An exposed aspartate, in a loop it shares with a leucine and a glycine, marked the site where an antibody Fv met its target, a bacterial DUF2141 domain-containing protein. All structures and effects on binding came from a prediction model and are best read as plausible estimates, since none was measured.

Target sequence: MKTIAPLFAFAWLALGAATASAATVQIVVANIKEAKGTIRMSLCPQDKFLGDDCPYSGTAPATVPQATVVIPNVAPGVYAVQGYQDVNDNHKVDRTLLGVPEEGVAFSRDPSYFFAPPDFKDAAFTVSPQGTRVTLRLRYF

Starting Fv: VH: QVQLQQSGAELVKPGASVKISCKASGYTLTTYDMNWVKQRPGKGLEWIGQIDPDNGKTNYNGKFKGKATLTADKSSSTAYMQFSSLTSEDSAVYFCARTLQLVPNTFSYWGQGTTLTVSS VL: DIQMTQTTSSLSASLGDRVSISCRASQDISNNLNWYQQKPDGTVKLLIHYANMLASGVPSRFSGSGFGTDYSLTITNLEQEDIATYFCQQILQLPLTFGAGTKLEIK

Co-folded model of the target and the binder:
């Protein structure tokens, strides 16, 4: 008697909706020069980077030399942090007439930029399901 | 949703004044600079000026200085542009536009435009 | 003042085509250039900032390129909704200045 045919068992994956794990992102903001105002940070996917509609944001009081901004309930994925020190609590980056920030500005991974916004790829990092901690430095001009 | 709702079309005589409004909703007016732009057919777009609604500071294109006056009212979430001494050269569509926070002078949201017609 | 020149005032193309729209600055603007789309109903939206960075919600068939004084906006896979006038803007210095626009029509 010949022939054993291989059987492919198709496993039907039961639709267990995995509740999306919420990760906590801790943003350590270094190089804070004055304990004035609020540190405002946004966590942005690539298609929202440098925009005003990032899905996650958080704040912390400005403390010298650093403050930690905690953003809970972040879906794991690839993001960049963007933000500033809001010295006078007016919820905006104050600028000179030439557009130069008068307040500290920061991006994750401290990308190098001069008269140009950073590329997402130079600021991007992965938020893991277990949570992620990133450190960045305010840059003053 | 962020929206900038401008006042309706205006038909005015030469020498008159007009005030065009731009009502902001979906965000706090004082948190972004507001800009105004002129469009005449075939002439493209001209930047008129900007206002910081939080403190009332303005920057004008020199071409419009003395012609346009930019103001903002925090309590009504409305920015205004007033023109004086109107001539036929002022007939155009006028837009308000809000900037991005981290990229200066980049207009992320625009009003629907207000048509101004100056005719005798 | 920095002059922005879009030499092509209008342009016709077919659905599915690739088109490029040119913009030239009177001096080096170091990628301080934005692109805007104005639909026939008059509505305006930001497409691209800093010469090549797509604004939030803009389809990937739009792209920007260039450096120095010479920039272009490229649209691939043209769709009916791409009927619009396209403006460049420099933000290097005040006064902010725009090109005269390029009207795109689909035949």
């Amino acid at each position: 008697m010949k022939t054993i045919a291989p059987l492919f068992a198709f496993a039907w994956l039961a639709l267990g909706a995995a509740t999306a794990s919420a990760a906590t992102v801790q943003i350590v903001v270094a190089n804070i020069k004055e304990a004035k105002g609020t540190i405002r940070m946004s966590l942005c996917p690539q298609d929202k980077f440098l925009g005003d509609d990032c899905p996650y944001s958080g704040t912390a009081p400005a403390t010298v030399p650093q403050a930690t901004v905690v953003i809970p309930n972040v879906a794991p994925g690839v993001y960049a942090v963007q933000g500033y020190q809001d010295v006078n609590d007016n919820h905006k980056v104050d600028r000179t007439l030439l557009g130069v920030p008068e307040e500290g500005v920061a991006f994750s991974r401290d990308p190098s930029y001069f008269f140009a916004p950073p590329d997402f790829k130079d600021a991007a990092f992965t938020v893991s399901p277990q949570g992620t901690r990133v450190t960045l430095r305010l840059r003053y001009f | 949703q962020v929206q900038l709702q401008q006042s309706g079309a205006e038909l005015v005589k030469p020498g008159a004044s007009v005030k065009i409004s731009c009502k902001a909703s979906g965000y706090t007016l004082t948190t972004y600079d507001m800009n105004w732009v002129k469009q005449r057919p075939g002439k493209g777009l001209e930047w008129i000026g900007q206002i910081d609604p939080d403190n009332g500071k303005t920057n004008y294109n020199g071409k419009f200085k003395g012609k346009a006056t930019l103001t903002a009212d925090k309590s009504s979430s409305t920015a205004y542009m007033q023109f004086s001494s109107l001539t036929s050269e002022d007939s155009a569509v006028y837009f308000c536009a809000r900037t991005l926070q981290l990229v200066p002078n980049t207009f992320s949201y625009w009003g629907q435009g207000t048509t101004l017609t100056v005719s005798s | 003042d920095i002059q922005m020149t879009q030499t092509t005032s209008s342009l016709s193309a077919s659905l599915g085509d690739r088109v490029s729209i040119s913009c030239r600055a009177s001096q080096d603007i170091s990628n301080n250039l934005n692109w805007y789309q104005q639909k026939p109903d008059g509505t305006v939206k930001l497409l691209i900032h800093y010469a090549n960075m797509l604004a939030s919600g803009v389809p990937s068939r739009f792209s920007g390129s260039g450096f120095g004084t010479d920039y272009s906006l490229t649209i691939t896979n043209l769709e009916q909704e791409d009927i619009a006038t396209y403006f460049c803007q420099q933000i290097l210095q005040l006064p902010l200045t725009f090109g005269a626009g390029t009207k795109l029509e689909i035949k």

Residues of the heavy chain (HC) and light chain (LC) were numbered sequentially along each chain. That aspartate, target D52, lay against HC Y32 and paired with HC R98, while target K92 formed salt bridges with HC D33 and HC D52. Each mutant was compared with the parent sequence, the best design up to that point.

The first mutant combined HC R98G, Q101M and L102R in CDR-H3, and the predicted verdict was a large loss. No reliable complex was obtained. The mutations removed the arginine paired with target D52, the glutamine that hydrogen-bonded to the backbone of target H91 and V93, and the leucine resting on target Q82. Any of these could have been responsible.

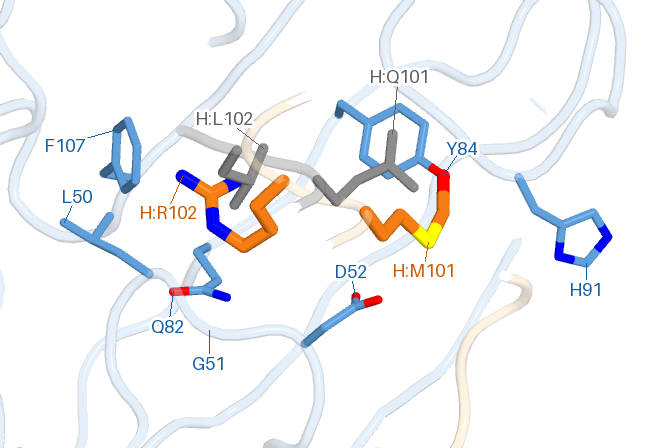
HC Q101M and L102R near target Q82, Y84 and H91, with old side chains in gray, new ones in orange and target residues in blue. Each close-up shows one of several predicted models, with close polar atoms joined by dashes; only those that persist from model to model count as bonds in the text.

Relative to the parent sequence, HC T30V and T99R with LC S56T lowered predicted affinity. HC V30, like the threonine, only grazed the target, but HC R99 brought a positive charge against target R95, which lost its packing with HC P104. LC T56 leaned on target K48 and gave up the hydrogen bond to target D53, which HC Y109 took over. Charge repulsion was a plausible cause.

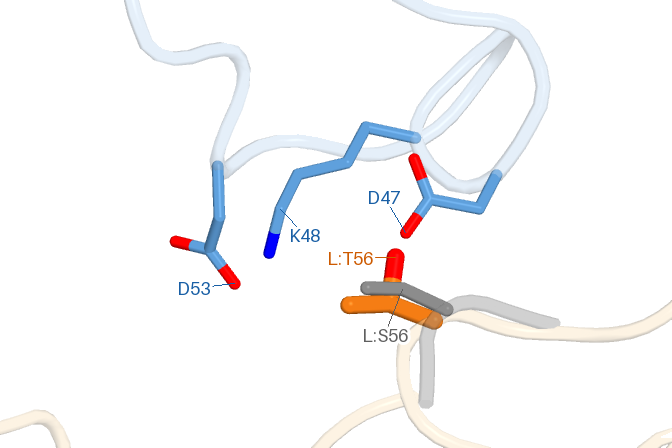
LC S56T with target D47, K48 and D53.

The binder was next altered by HC Y32H, T99S and L100K, and its modelled grip loosened. All three positions had bordered target G51 or D52, but the mutant could not be placed with confidence, leaving their separate effects unresolved.

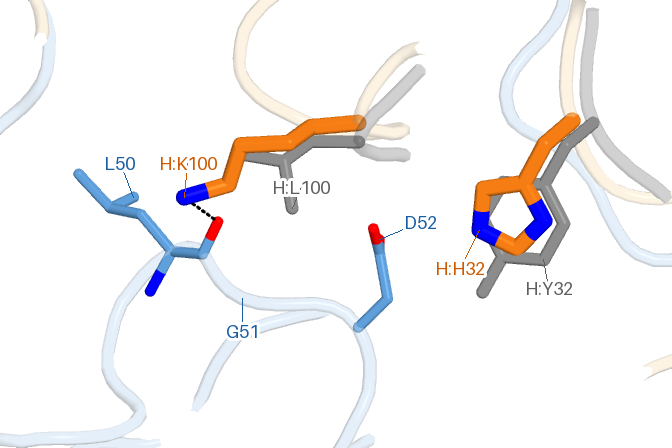
HC L100K and Y32H with target L50, G51 and D52.

With HC T31L, LC Y50N and LC L94W, predicted binding came out far weaker. No dependable binding mode emerged. HC T31 had rested on target H91, LC L94 had skirted target L97, and LC Y50 had covered target A116 and P117, a nonpolar patch that a small amide would probably fit poorly.

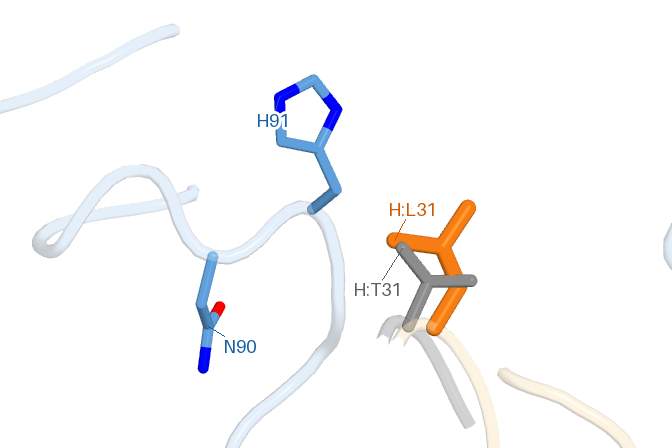
HC T31L with target N90 and H91.

Predicted affinity went up for HC Y32H alone. Where the tyrosine in CDR-H1 had simply lain against target D52, the histidine hydrogen-bonded to it, suggesting that a compact donor suited this carboxylate. The gain came even though HC D52 moved near the like-charged target D94. This mutant became the parent sequence.

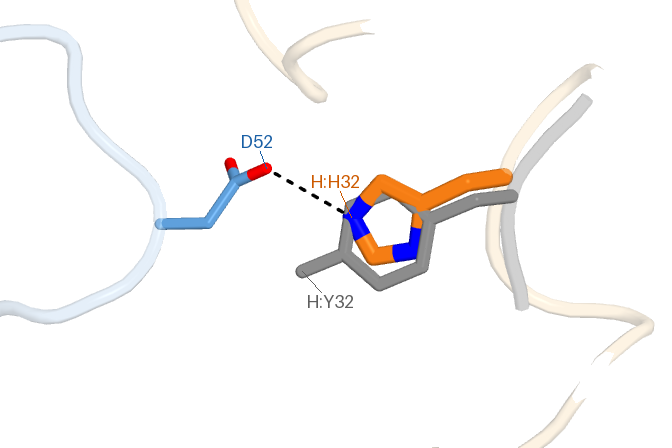
HC Y32H with target D52.

HC L100R appeared unfavorable to binding in the model. The leucine had sat on target G51, whereas the arginine spread across target L50, G51 and D52 and hydrogen-bonded to the L50 backbone. However, HC Q101 lost its packing on target V93, HC L102 its backbone bond to target R95, and LC S56 its bond to target D53. The longer side chain apparently gained local contacts at its neighbors' expense.

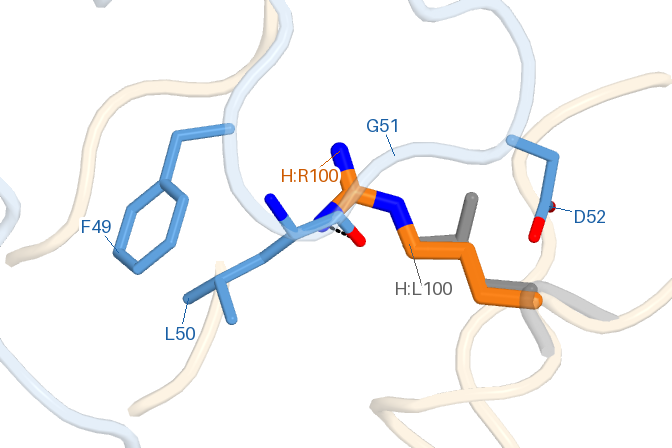
HC L100R with target L50, G51 and D52.

For HC T30I with LC Y50W and A55L, the computed verdict was a large loss. HC T30 and LC A55 had been peripheral, while LC Y50 had lain directly on target A116 and P117. Every mutation added bulk, so crowding was possible, but the modelled complex was too uncertain to show it.

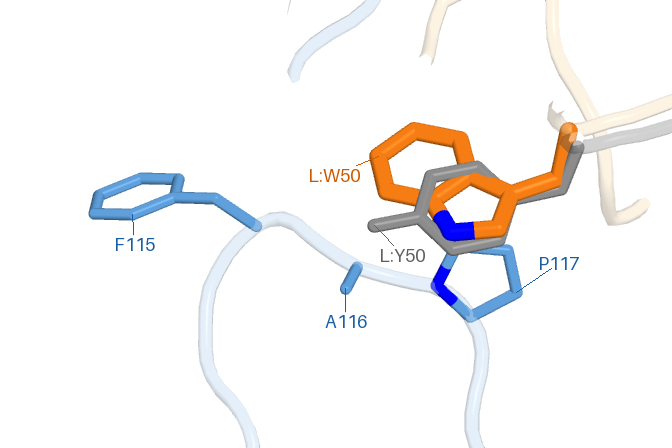
LC Y50W with target F115, A116 and P117.

Against the parent sequence, HC L100A sharply lowered predicted affinity. The alanine no longer reached target G51 and only brushed target D52, and LC S56 traded its hydrogen bond to target D53 for one to the D47 backbone. Glycine leaves the backbone exposed, and leucine seemed to have the size and shape to cover it without disturbing nearby contacts.

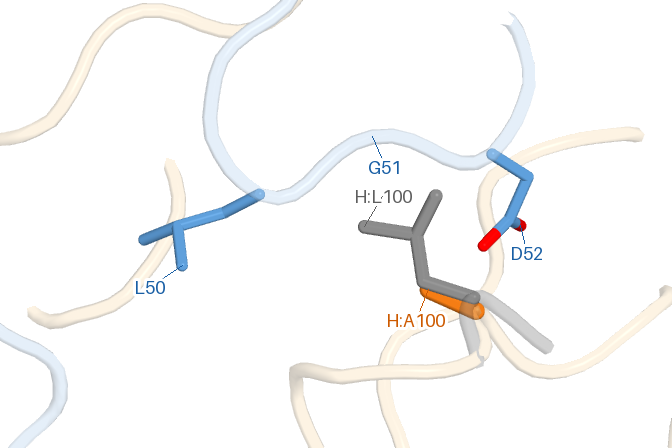
HC L100A with target L50, G51 and D52.

HC L100S, HC P104A and LC S56G together loosened the modelled grip greatly. No credible complex formed. The mutations trimmed side chains that had packed on target G51 and R95 or hydrogen-bonded to target K48 and D53. Shortening HC L100 may have sufficed, given the alanine result.

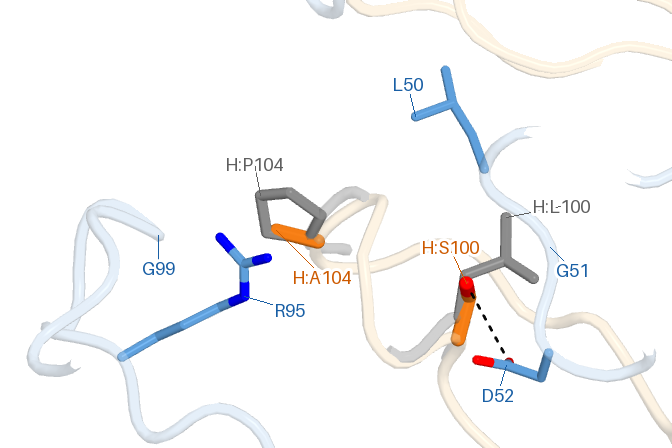
HC L100S and P104A with target G51, R95 and G99.

With LC S30R, predicted binding was about equal to that of the parent sequence. Neither residue made a lasting contact from this CDR-L1 position, and the mutation was not kept.

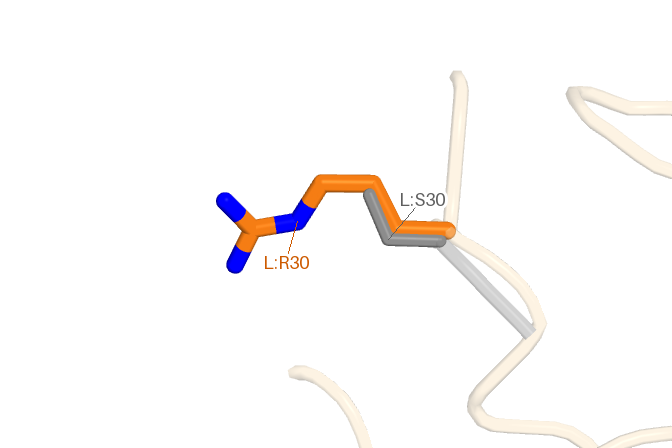
LC S30R, with no target residue close enough to be drawn.

Predicted affinity rose for the mutant carrying HC D54Y, LC Y50I and LC M53N. In CDR-H2, HC Y54 packed on target N90, which the aspartate had scarcely reached. In CDR-L2, LC I50 kept target P117 but lost A116, and LC N53 left P117 for the fringe of target F49 and L50. LC N32 gained a hydrogen bond to the target F115 backbone. The new contacts may have outweighed the lost packing, although no mutation was isolated. All three were carried forward.

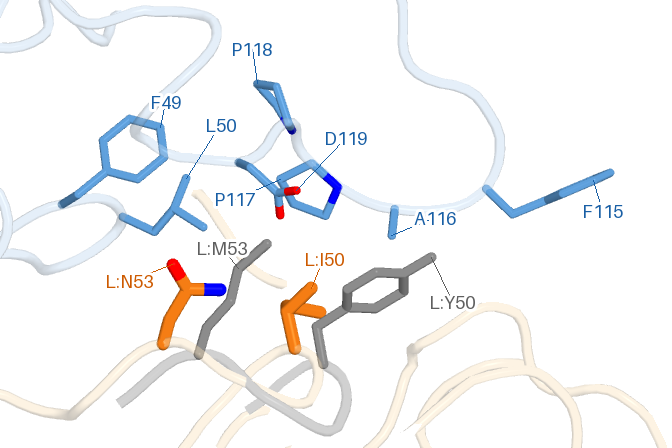
LC Y50I and M53N with target F49, L50, A116 and P117.

In this new parent sequence, LC S30R seemed inconsequential for predicted binding. The serine now touched target F115 and the arginine did the same, adding no new interaction. Serine was retained.

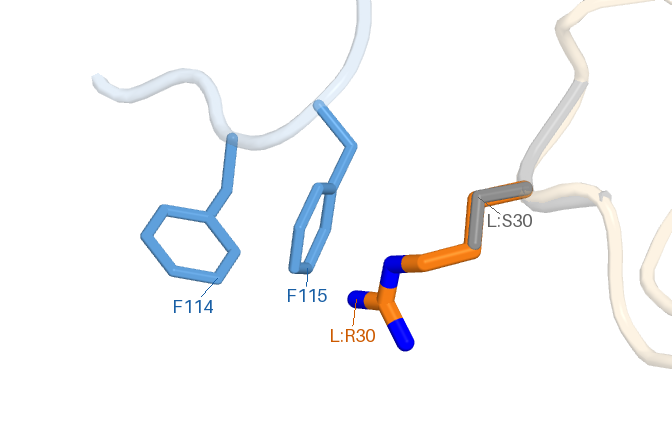
LC S30R with target F114 and F115.

For HC T31E and K57T with LC L54F, the predicted verdict was neutral. HC E31 still rested on target H91, HC position 57 stayed clear of the target, and LC position 54 remained at the edge of target D47. HC H32 lost its hydrogen bond to target D52, while HC Q101 shifted its packing from target V93 to D52, perhaps in compensation. None of the mutations was kept.

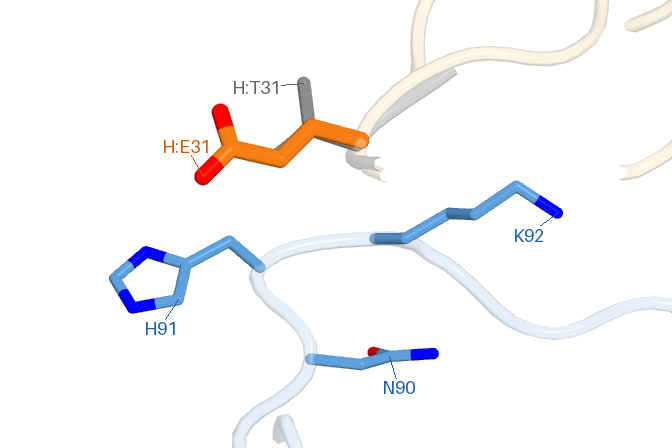
HC T31E with target N90, H91 and K92.

From the same baseline, HC Q101H and L102H with LC N53H reduced predicted affinity. HC H101 preserved most of the glutamine's contacts and added a hydrogen bond to target Y84. HC H102 packed on target Q82 and Y84, LC H53 settled on target L50, and LC L92 reached target F115. Both CDR-H3 positions lost their backbone bonds to target R95, which may have mattered more than these additions.

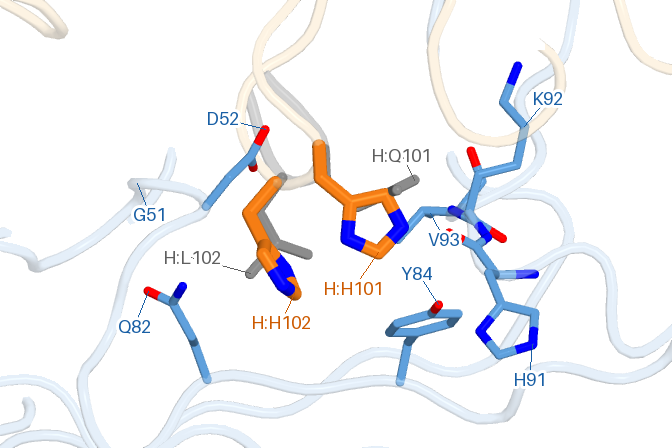
HC Q101H and L102H with target Q82, Y84, H91 and V93.

The binder was then altered by HC T106V, HC S108D and LC I50Y, and its modelled grip tightened greatly. The restored tyrosine covered target A116 as well as P117. HC positions 106 and 108 had lacked stable target contacts; V106 made none either, and D108 lay near the like-charged target D52. Elsewhere, the HC T30 backbone bonded to target K92, HC D33 packed against that lysine, and HC Y54 bonded to the target N88 backbone, while HC Q101 gave up contacts with target V93 and R95. The contacts did not fully explain so large a gain, which may have involved a change in CDR-H3 shape. This mutant became the parent sequence.

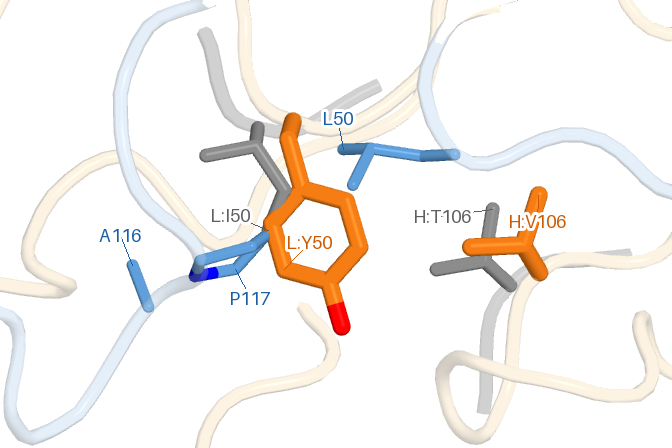
LC I50Y and HC T106V, with target L50, A116 and P117.

With HC T31D, LC Y50N and LC N52Y, predicted binding came out much weaker. HC D31 added a hydrogen bond to target H91, but LC N50 lost the packing on target A116 and P117, and LC Y52 lacked even the asparagine's marginal contact with target D119. Target D52 also lost its bonds to HC H32 and R98. Both sets of losses probably contributed.

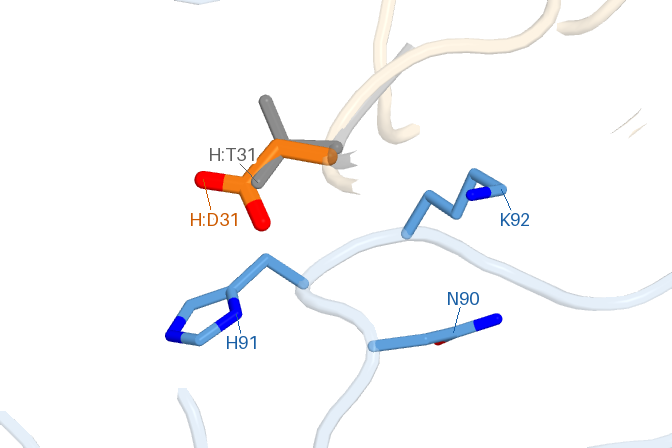
HC T31D with target N90, H91 and K92.

Predicted affinity fell steeply for HC L100E, Q101L and L102K. The model found no convincing complex. In the parent geometry, the glutamate would have faced target D52, the leucine could not have made the glutamine's side-chain bond to the target H91 backbone, and the lysine would have buried a charge near target L50 and F107.

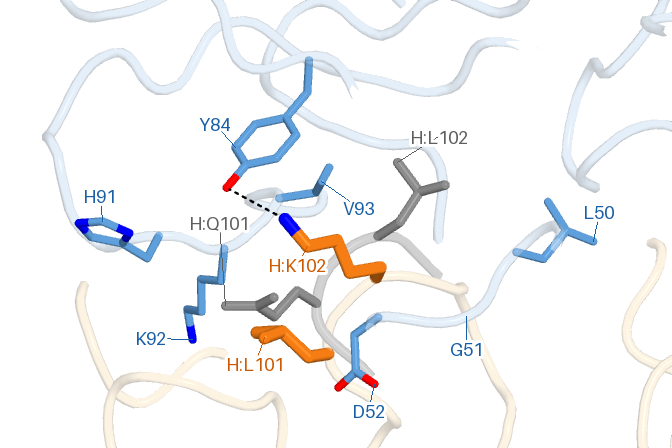
HC L102K and Q101L with target L50, Y84, H91 and V93.

The best design carried HC Y32H, D54Y, T106V and S108D and LC M53N, with LC position 50 back at tyrosine. Its interface was modelled with confidence, and its predicted binding was far stronger than at the start.

Final Fv: VH: QVQLQQSGAELVKPGASVKISCKASGYTLTTHDMNWVKQRPGKGLEWIGQIDPYNGKTNYNGKFKGKATLTADKSSSTAYMQFSSLTSEDSAVYFCARTLQLVPNVFDYWGQGTTLTVSS VL: DIQMTQTTSSLSASLGDRVSISCRASQDISNNLNWYQQKPDGTVKLLIHYANNLASGVPSRFSGSGFGTDYSLTITNLEQEDIATYFCQQILQLPLTFGAGTKLEIK

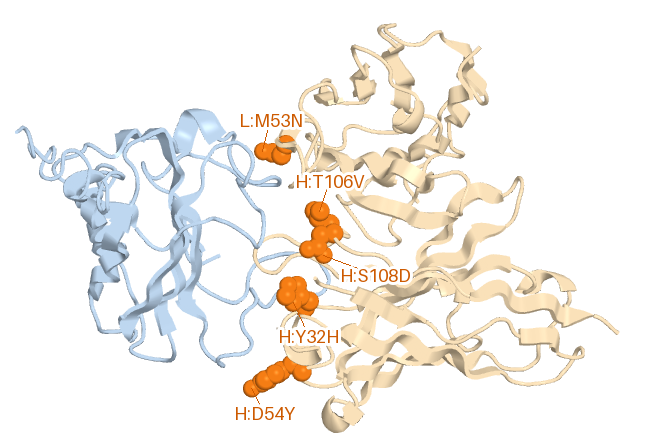
The final complex, with the target in pale blue, the binder in pale orange and side chains that differ from the start as orange spheres.

Overall, the predictions favored a binder that met target D52 with a histidine donor at HC 32 and an arginine at HC 98, and target K92 with aspartates at HC 33 and 52, although those salt bridges were never tested in isolation. The clearest requirement was a mid-sized hydrophobic side chain, leucine, at HC 100 over target G51. The best design also kept glutamine at HC 101 for the backbone around target H91, leucine at HC 102 against target L50, Q82 and F107, and serine at LC 56 for target K48 and D53. Tyrosines at LC 50, over target A116 and P117, and HC 54, beside target N88 and N90, were favored in combination with other mutations, as were HC V106 and D108.

The predictions argued against small or charged residues at HC 100 and, less directly, against replacing HC Q101 and L102, placing asparagine or tryptophan at LC 50, or adding positive charge beside target R95. Extra contacts were not favored when they displaced existing hydrogen bonds.